Substitutions in a minibinder against a winged helix-turn helix protein

The target was a winged helix-turn helix domain-containing protein from Methanobrevibacter.

Target sequence: MVGRKQIHLKQHLSTKEIEDLLNEYNYYYKIYLRLLFIRMIDKGEKLDYVCELLDITIPTGYNWLNAYNEGGFEGLKPKFAGGRPSKLSTEQFLKLKELIEEKVDNGEKLSRKDVHKLIIEEFNVDYSLKRVGEIIRKCGFNYNKAYPFLYKAT

Starting binder sequence: MIRLFIIFLFVLLSMEYKMLRVLERNKEKIDPDDYESAKKSMEAQIEKIEKLKDNLTEVTPEAVRQLKGLFAVNIKQAEQLLALLRKAN

Modelled complex:
Amino acid sequence: MVGRKQIHLKQHLSTKEIEDLLNEYNYYYKIYLRLLFIRMIDKGEKLDYVCELLDITIPTGYNWLNAYNEGGFEGLKPKFAGGRPSKLSTEQFLKLKELIEEKVDNGEKLSRKDVHKLIIEEFNVDYSLKRVGEIIRKCGFNYNKAYPFLYKAT
Amino acid sequence: MIRLFIIFLFVLLSMEYKMLRVLERNKEKIDPDDYESAKKSMEAQIEKIEKLKDNLTEVTPEAVRQLKGLFAVNIKQAEQLLALLRKAN
């Protein structure tokens, strides 16, 4: 189909525009697959055959079925185009470290819960509080029960 | 409007190619006549989708009706392929 090209790429679209288009396409494609899945299961088709058709794993099929049973199509629906990232990128981690350092240097008392909220609000990543604790220590800070606010580790 | 219409045509194309991959993966288990009929149907549908994509200048009611028809055929093809997979097992 697409040949092996050695022609220089014309710059009709910026890199960001290309990424935005890919994310939008992926979002609608994922919605279509999940709609087909629900339609076929609703018609009484066996899950393993539907998974074969849609080229998904059987565990993924069970995850979709359970998500639909718990929250309807909204529970099954993928998140926004590009989705919610599961972890911070290297760039996002460095930005988080800068934000925490600035806030602590300015005298703000940050708890682990405050950092959790900051990560969600700034980067749209939802870690467990245990994981947030690990992130805080990786940033060079500590906290404890007696003083549950971030302080520089060394 | 035309951006979203084009995205839906690519969604259809992607599903057609996915179905062709699944069909080919199961070729040895499927009756040869059924295999050829399904393959020909999917290839014809790809051609129709590409033709609508290449000829689109604006989103008209006729273009929307054509897109709706293409989705209906894609769904029917998926159901027919599923039936072939059932027979193969």

All structures and binding outcomes here were predicted by computation, and none was measured.

Mutant 1. Consider methionine in place of the binder's Leu4 and aspartate in place of Glu79: together they were predicted to help binding. Met4, on helix 1, still lay against target Tyr28, and the shorter Asp79, on helix 3, kept the salt bridges to target Arg39 and Lys43. Binder Ile75 lost its packing on target Leu36 and Arg39, so the contacts did not explain the gain. This mutant became the reference, the design on which further substitutions were made and judged.

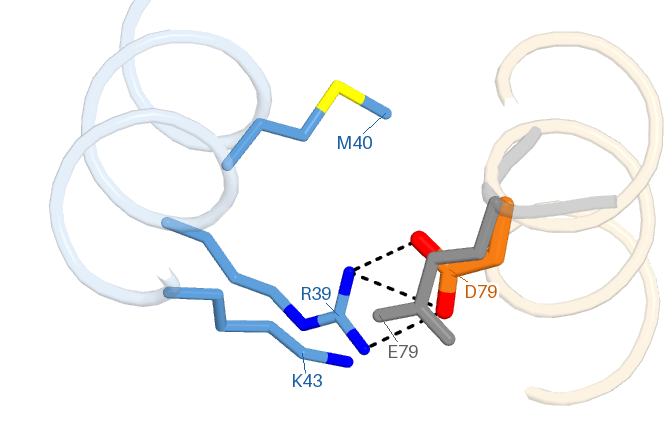
Aspartate in place of Glu79, near target Arg39, Met40 and Lys43, with the old side chain gray, the new orange and the target's residues blue. Dashes in these pictures mark polar contacts in a single prediction; some don't hold up in repeat predictions, and the text doesn't count them.

Mutant 2. With tryptophan in place of Met19, predicted affinity moved upward. The methionine, on helix 1, had made no lasting contact, whereas the broad indole ring reached target Leu36, Leu53 and Leu54. Covering these nonpolar side chains probably outweighed losses elsewhere, including the bridge from binder Asp79 to target Lys43. Binder Met15 also shifted from target Leu36 to Tyr29 and Leu33. Trp19 was carried forward.

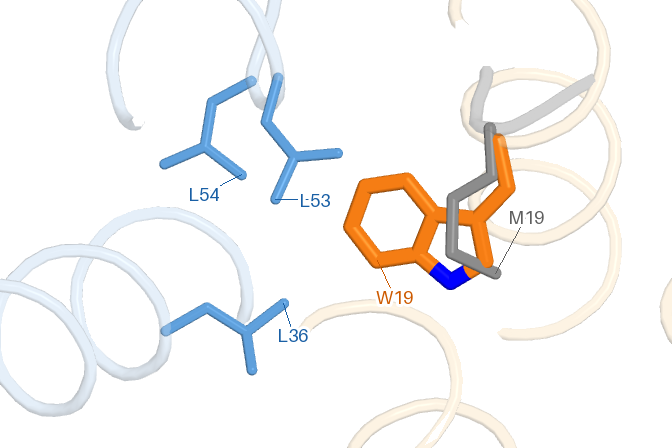
Tryptophan in place of Met19, with target Leu36, Leu53 and Leu54 and the old binder laid onto the new pose.

Mutant 3. The prediction for phenylalanine in place of Met15 and leucine in place of Ile75 was essentially unaltered binding. Phe15 added contact with target Leu36 and Leu75 with target Tyr32, but binder Lys18 left target Leu33. These changes may have offset one another, and the reference stood.

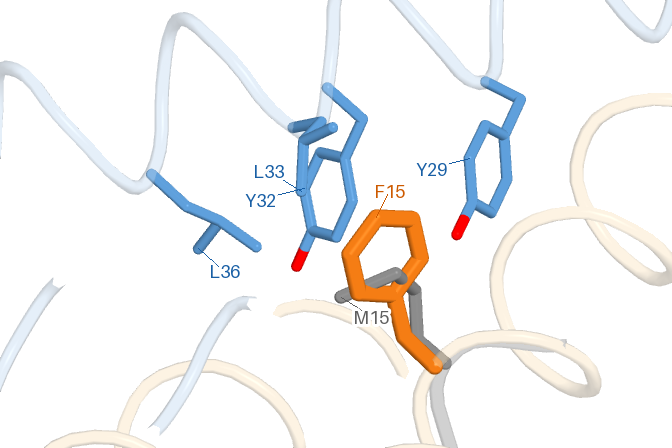
Phenylalanine in place of Met15, with target Tyr29, Tyr32, Leu33 and Leu36.

Mutant 4. With tyrosine in place of Arg25, the binder was predicted to underperform the reference. This helix 1 arginine had formed a salt bridge with target Asp55 and a hydrogen bond to the backbone of target Glu52. The uncharged ring held no steady contact, suggesting that this acidic patch favored a flexible, positive partner. Arg25 was retained.

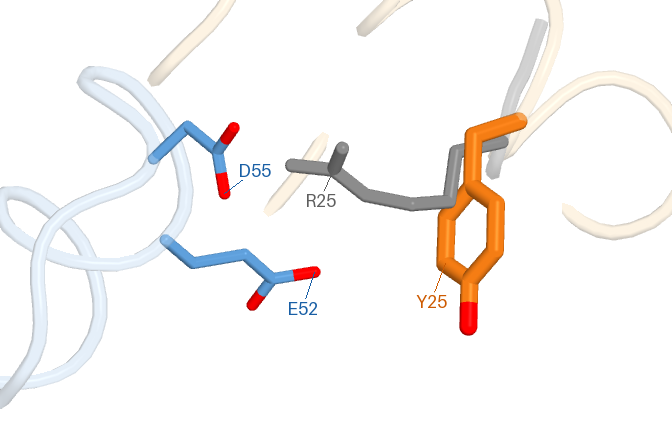
Tyrosine in place of Arg25, with target Glu52 and Asp55.

Mutant 5. Next came isoleucine in place of Lys18, tyrosine in place of Arg21 and asparagine in place of Arg25, which hurt predicted binding severely. The mutant could not be placed reliably on the target and was discarded. In the reference, Lys18 had rested on target Leu33 and Leu54 and hydrogen-bonded to the latter's backbone, Arg25 had engaged the acidic patch, and Arg21 had no regular partner. Losing the Lys18 and Arg25 interactions plausibly mattered, though no single substitution could be blamed.

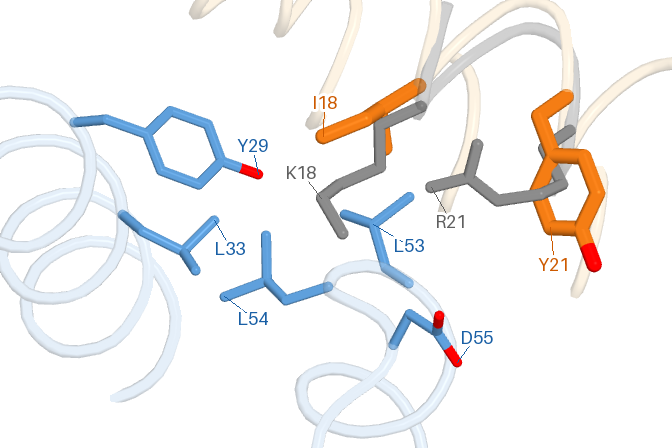
Isoleucine in place of Lys18 and tyrosine in place of Arg21, with target Tyr29, Leu33, Leu53, Leu54 and Asp55.

Mutant 6. With isoleucine in place of Leu85, computed affinity rose. The leucine, on helix 3, had only grazed target Tyr49 and Glu52, while isoleucine settled against target Glu52 and Leu53, perhaps because branching nearer the backbone fitted this surface better. Binder Asp79 also regained its bridge to target Lys43. This mutant became the reference.

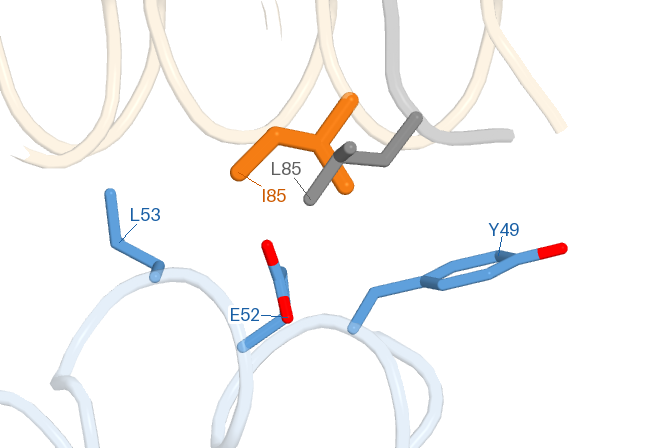
Isoleucine in place of Leu85, with target Tyr49, Glu52 and Leu53.

Mutant 7. For glutamate in place of Arg3, proline in place of Phe8 and threonine in place of Asn26, the prediction was greatly impaired binding. Position 3 lost its salt bridge to target Glu24 and its contact with target Leu21, positions 4 and 8 left target Tyr28, and position 26 lost its hydrogen bond to target Glu52. New packing by binder Ile7 on target Tyr25 and Tyr28 evidently did not compensate. Charge reversal and a proline within helix 1 could both have contributed, and none of the substitutions was kept.

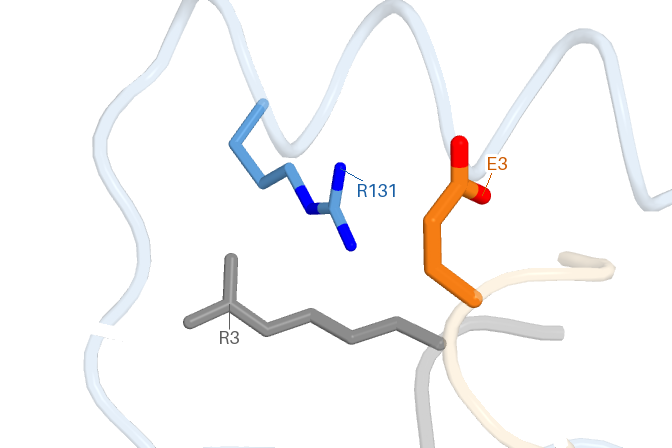
Glutamate in place of Arg3, with target Arg131 and the old binder laid onto the new pose.

Mutant 8. With glutamate in place of Ile75, the binder fell short of the reference in predicted binding. Isoleucine had packed against target Arg39, and glutamate formed a salt bridge with it instead. The ion pair may not have repaid the lost nonpolar contact and the cost of stripping water from a carboxylate. Ile75 stayed.

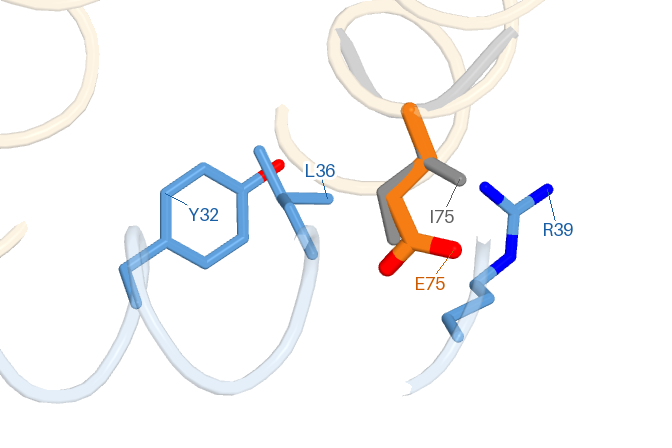
Glutamate in place of Ile75, with target Tyr32, Leu36 and Arg39.

Mutant 9. Tyrosine in place of Ser14 and glycine in place of Ala78 were together predicted to hurt binding. Tyr14 lay against target Tyr25 and Tyr29 but lacked the serine's hydrogen bond to the former. Gly78 only brushed target Met40 and Leu53. Either the missing bond or glycine's tendency to loosen a helix might have been responsible, and both substitutions were dropped.

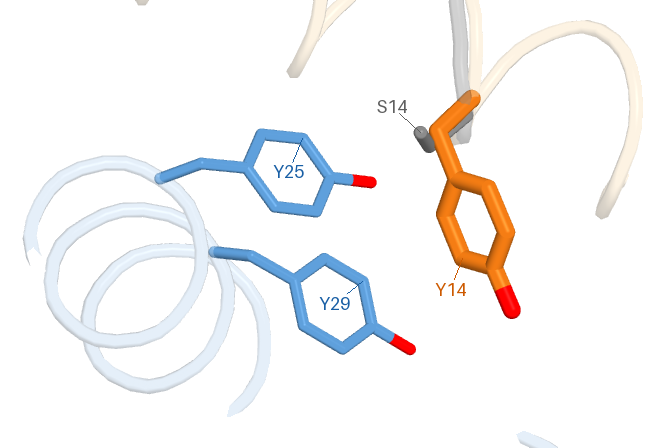
Tyrosine in place of Ser14, with target Tyr25 and Tyr29.

Mutant 10. With threonine in place of Ser14 and phenylalanine in place of Met15, modelled affinity hardly moved. Threonine's hydroxyl preserved the hydrogen bond to target Tyr25. Phe15 again reached target Leu36 as binder Lys18 lost target Leu33, apparently an even exchange. The reference was unchanged.

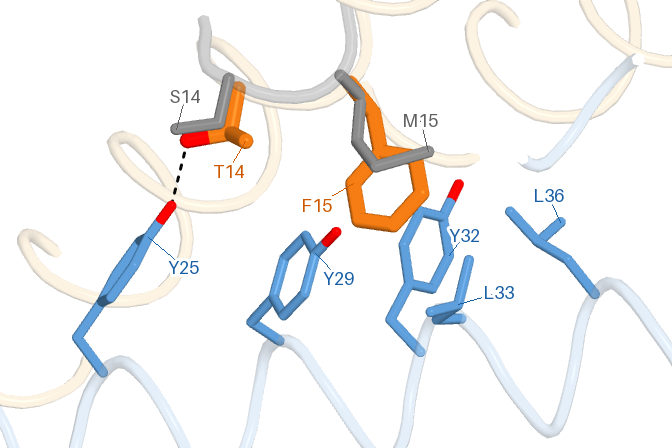
Phenylalanine in place of Met15 and threonine in place of Ser14, with target Tyr25, Tyr29, Tyr32, Leu33 and Leu36.

Mutant 11. The computed result for leucine in place of Phe10 was much the same binding. Both side chains rested on target Tyr25, suggesting that nonpolar contact sufficed without an aromatic ring. The reference kept Phe10.

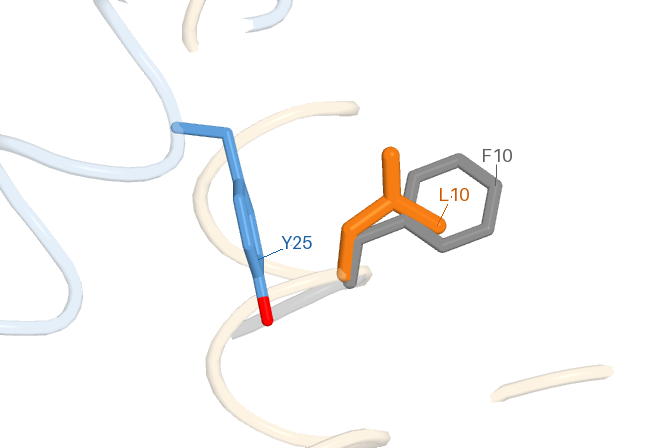
Leucine in place of Phe10, with target Tyr25.

Mutant 12. With serine in place of Lys76, the binder was expected to roughly match the reference. Neither side chain at this helix 3 position engaged the target consistently, which probably made the charge dispensable. The substitution was not adopted.

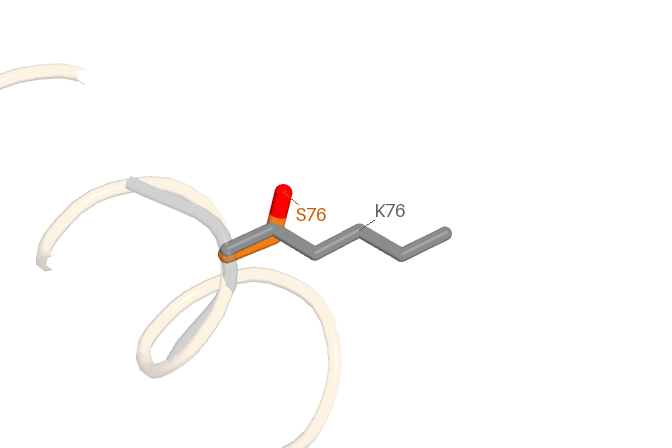
Serine in place of Lys76, with no target residue near enough to draw.

Mutant 13. Next came threonine in place of Ser14, alanine in place of Val22 and threonine in place of Val73, which helped predicted binding. Thr14 kept the serine's contacts, Ala22 retained only a slight touch on target Leu53, and position 73 remained without a steady partner. Elsewhere, binder Ile7 gained packing on target Tyr25, and binder Arg25 on target Asp55. Helix 1 may have seated differently, but no one substitution could be credited. All three entered the reference.

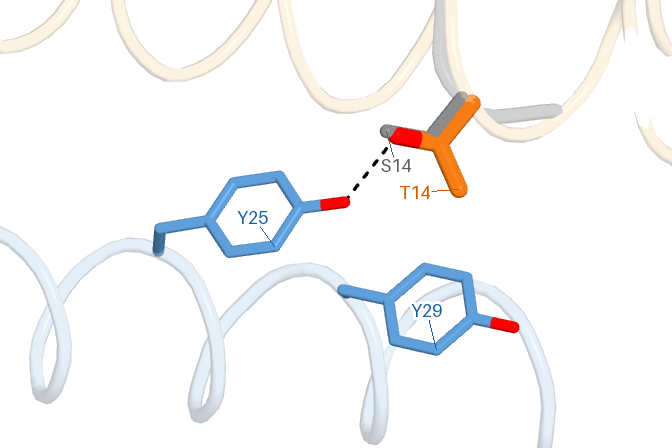
Threonine in place of Ser14, with target Tyr25 and Tyr29.

Mutant 14. With glutamate in place of Val11 and valine in place of Thr14, predicted affinity dropped steeply. No dependable bound arrangement emerged, and the mutant was set aside. Val11 had nestled among target Tyr25, Tyr28, Tyr29 and Tyr32, where burying a charge would probably be costly. Val14 also lacked the hydroxyl that had bonded to target Tyr25, so the two effects could not be separated.

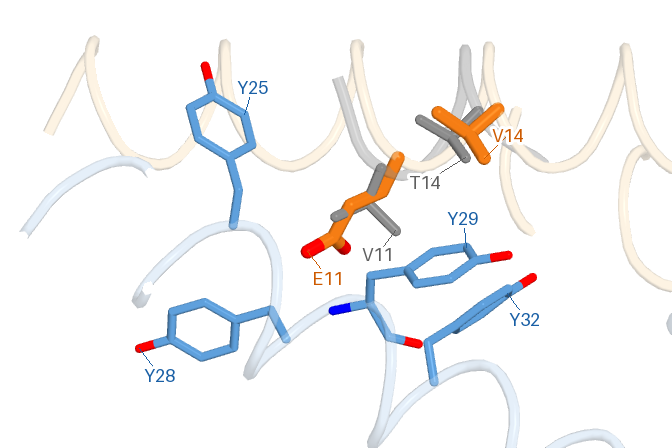
Glutamate in place of Val11 and valine in place of Thr14, with target Tyr25, Tyr28, Tyr29 and Tyr32.

Mutant 15. For histidine in place of Gln80 and valine in place of Leu82, the prediction was little change in binding. Position 80 had no stable target contact either way. The smaller valine still met target Met40, Glu45, Tyr49, Val50 and Leu53, apparently serving as well as leucine. Neither substitution was carried forward.

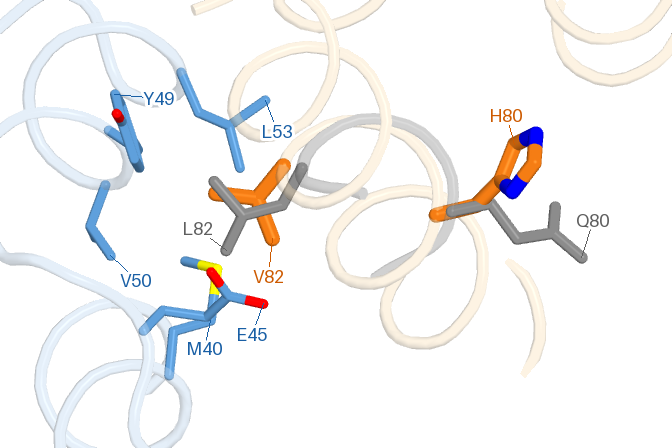
Valine in place of Leu82 and histidine in place of Gln80, with target Met40, Glu45, Tyr49, Val50 and Leu53.

Mutant 16. With aspartate in place of Glu28 and alanine in place of both Ser37 and Lys40, the binder was predicted to be about level with the reference. These positions, on helices 1 and 2, made no persistent target contact before or after, which likely explained their tolerance. The reference stood.

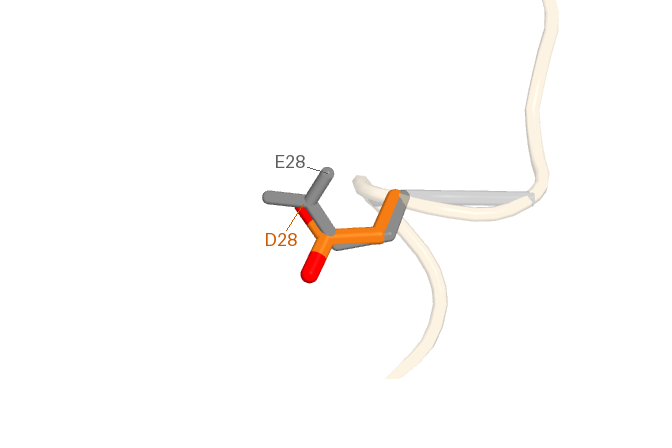
Aspartate in place of Glu28, with no target residue near enough to draw.

The best design was mutant 13, which carried Met4, Thr14, Trp19, Ala22, Thr73, Asp79 and Ile85. It was predicted to bind far better than the starting binder, through a confidently modelled interface.

Final binder sequence: MIRMFIIFLFVLLTMEYKWLRALERNKEKIDPDDYESAKKSMEAQIEKIEKLKDNLTEVTPEAVRQLKGLFATNIKQADQLLALIRKAN

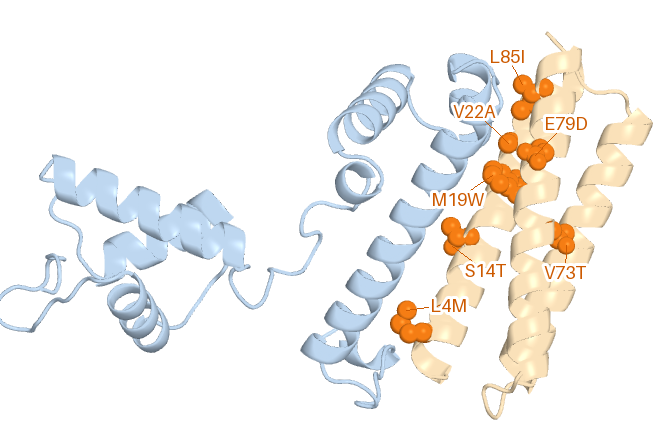
The final complex, with the target pale blue, the binder pale orange and side chains that differ from the start as orange spheres.

The predictions favored a binder that covered the target's tyrosines and leucines with nonpolar side chains from helices 1 and 3. At the tyrosines, this meant compact Val11, supported by hydrophobic residues at binder positions 4, 7, 8, 10, 15 and 71 and a small hydroxyl-bearing residue at 14. Around target Leu53, it meant the binder's broad Trp19, isoleucine at 85 and leucine or valine at 82. Polar partners completed the interface: binder Lys18 at the backbone of target Leu54, binder Arg25 at target Glu52 and Asp55, binder Arg3 and Arg86 at target Glu24 and Glu45 respectively, and binder Asp79 at target Arg39. The predictions argued against trading the charge at binder position 25 for an aromatic ring, or the packing at 75 for an acid. Judging from combined substitutions only, they also disfavored acids at 3 or 11, proline or glycine within the contacting helices, and loss of Lys18 or the hydroxyl at 14.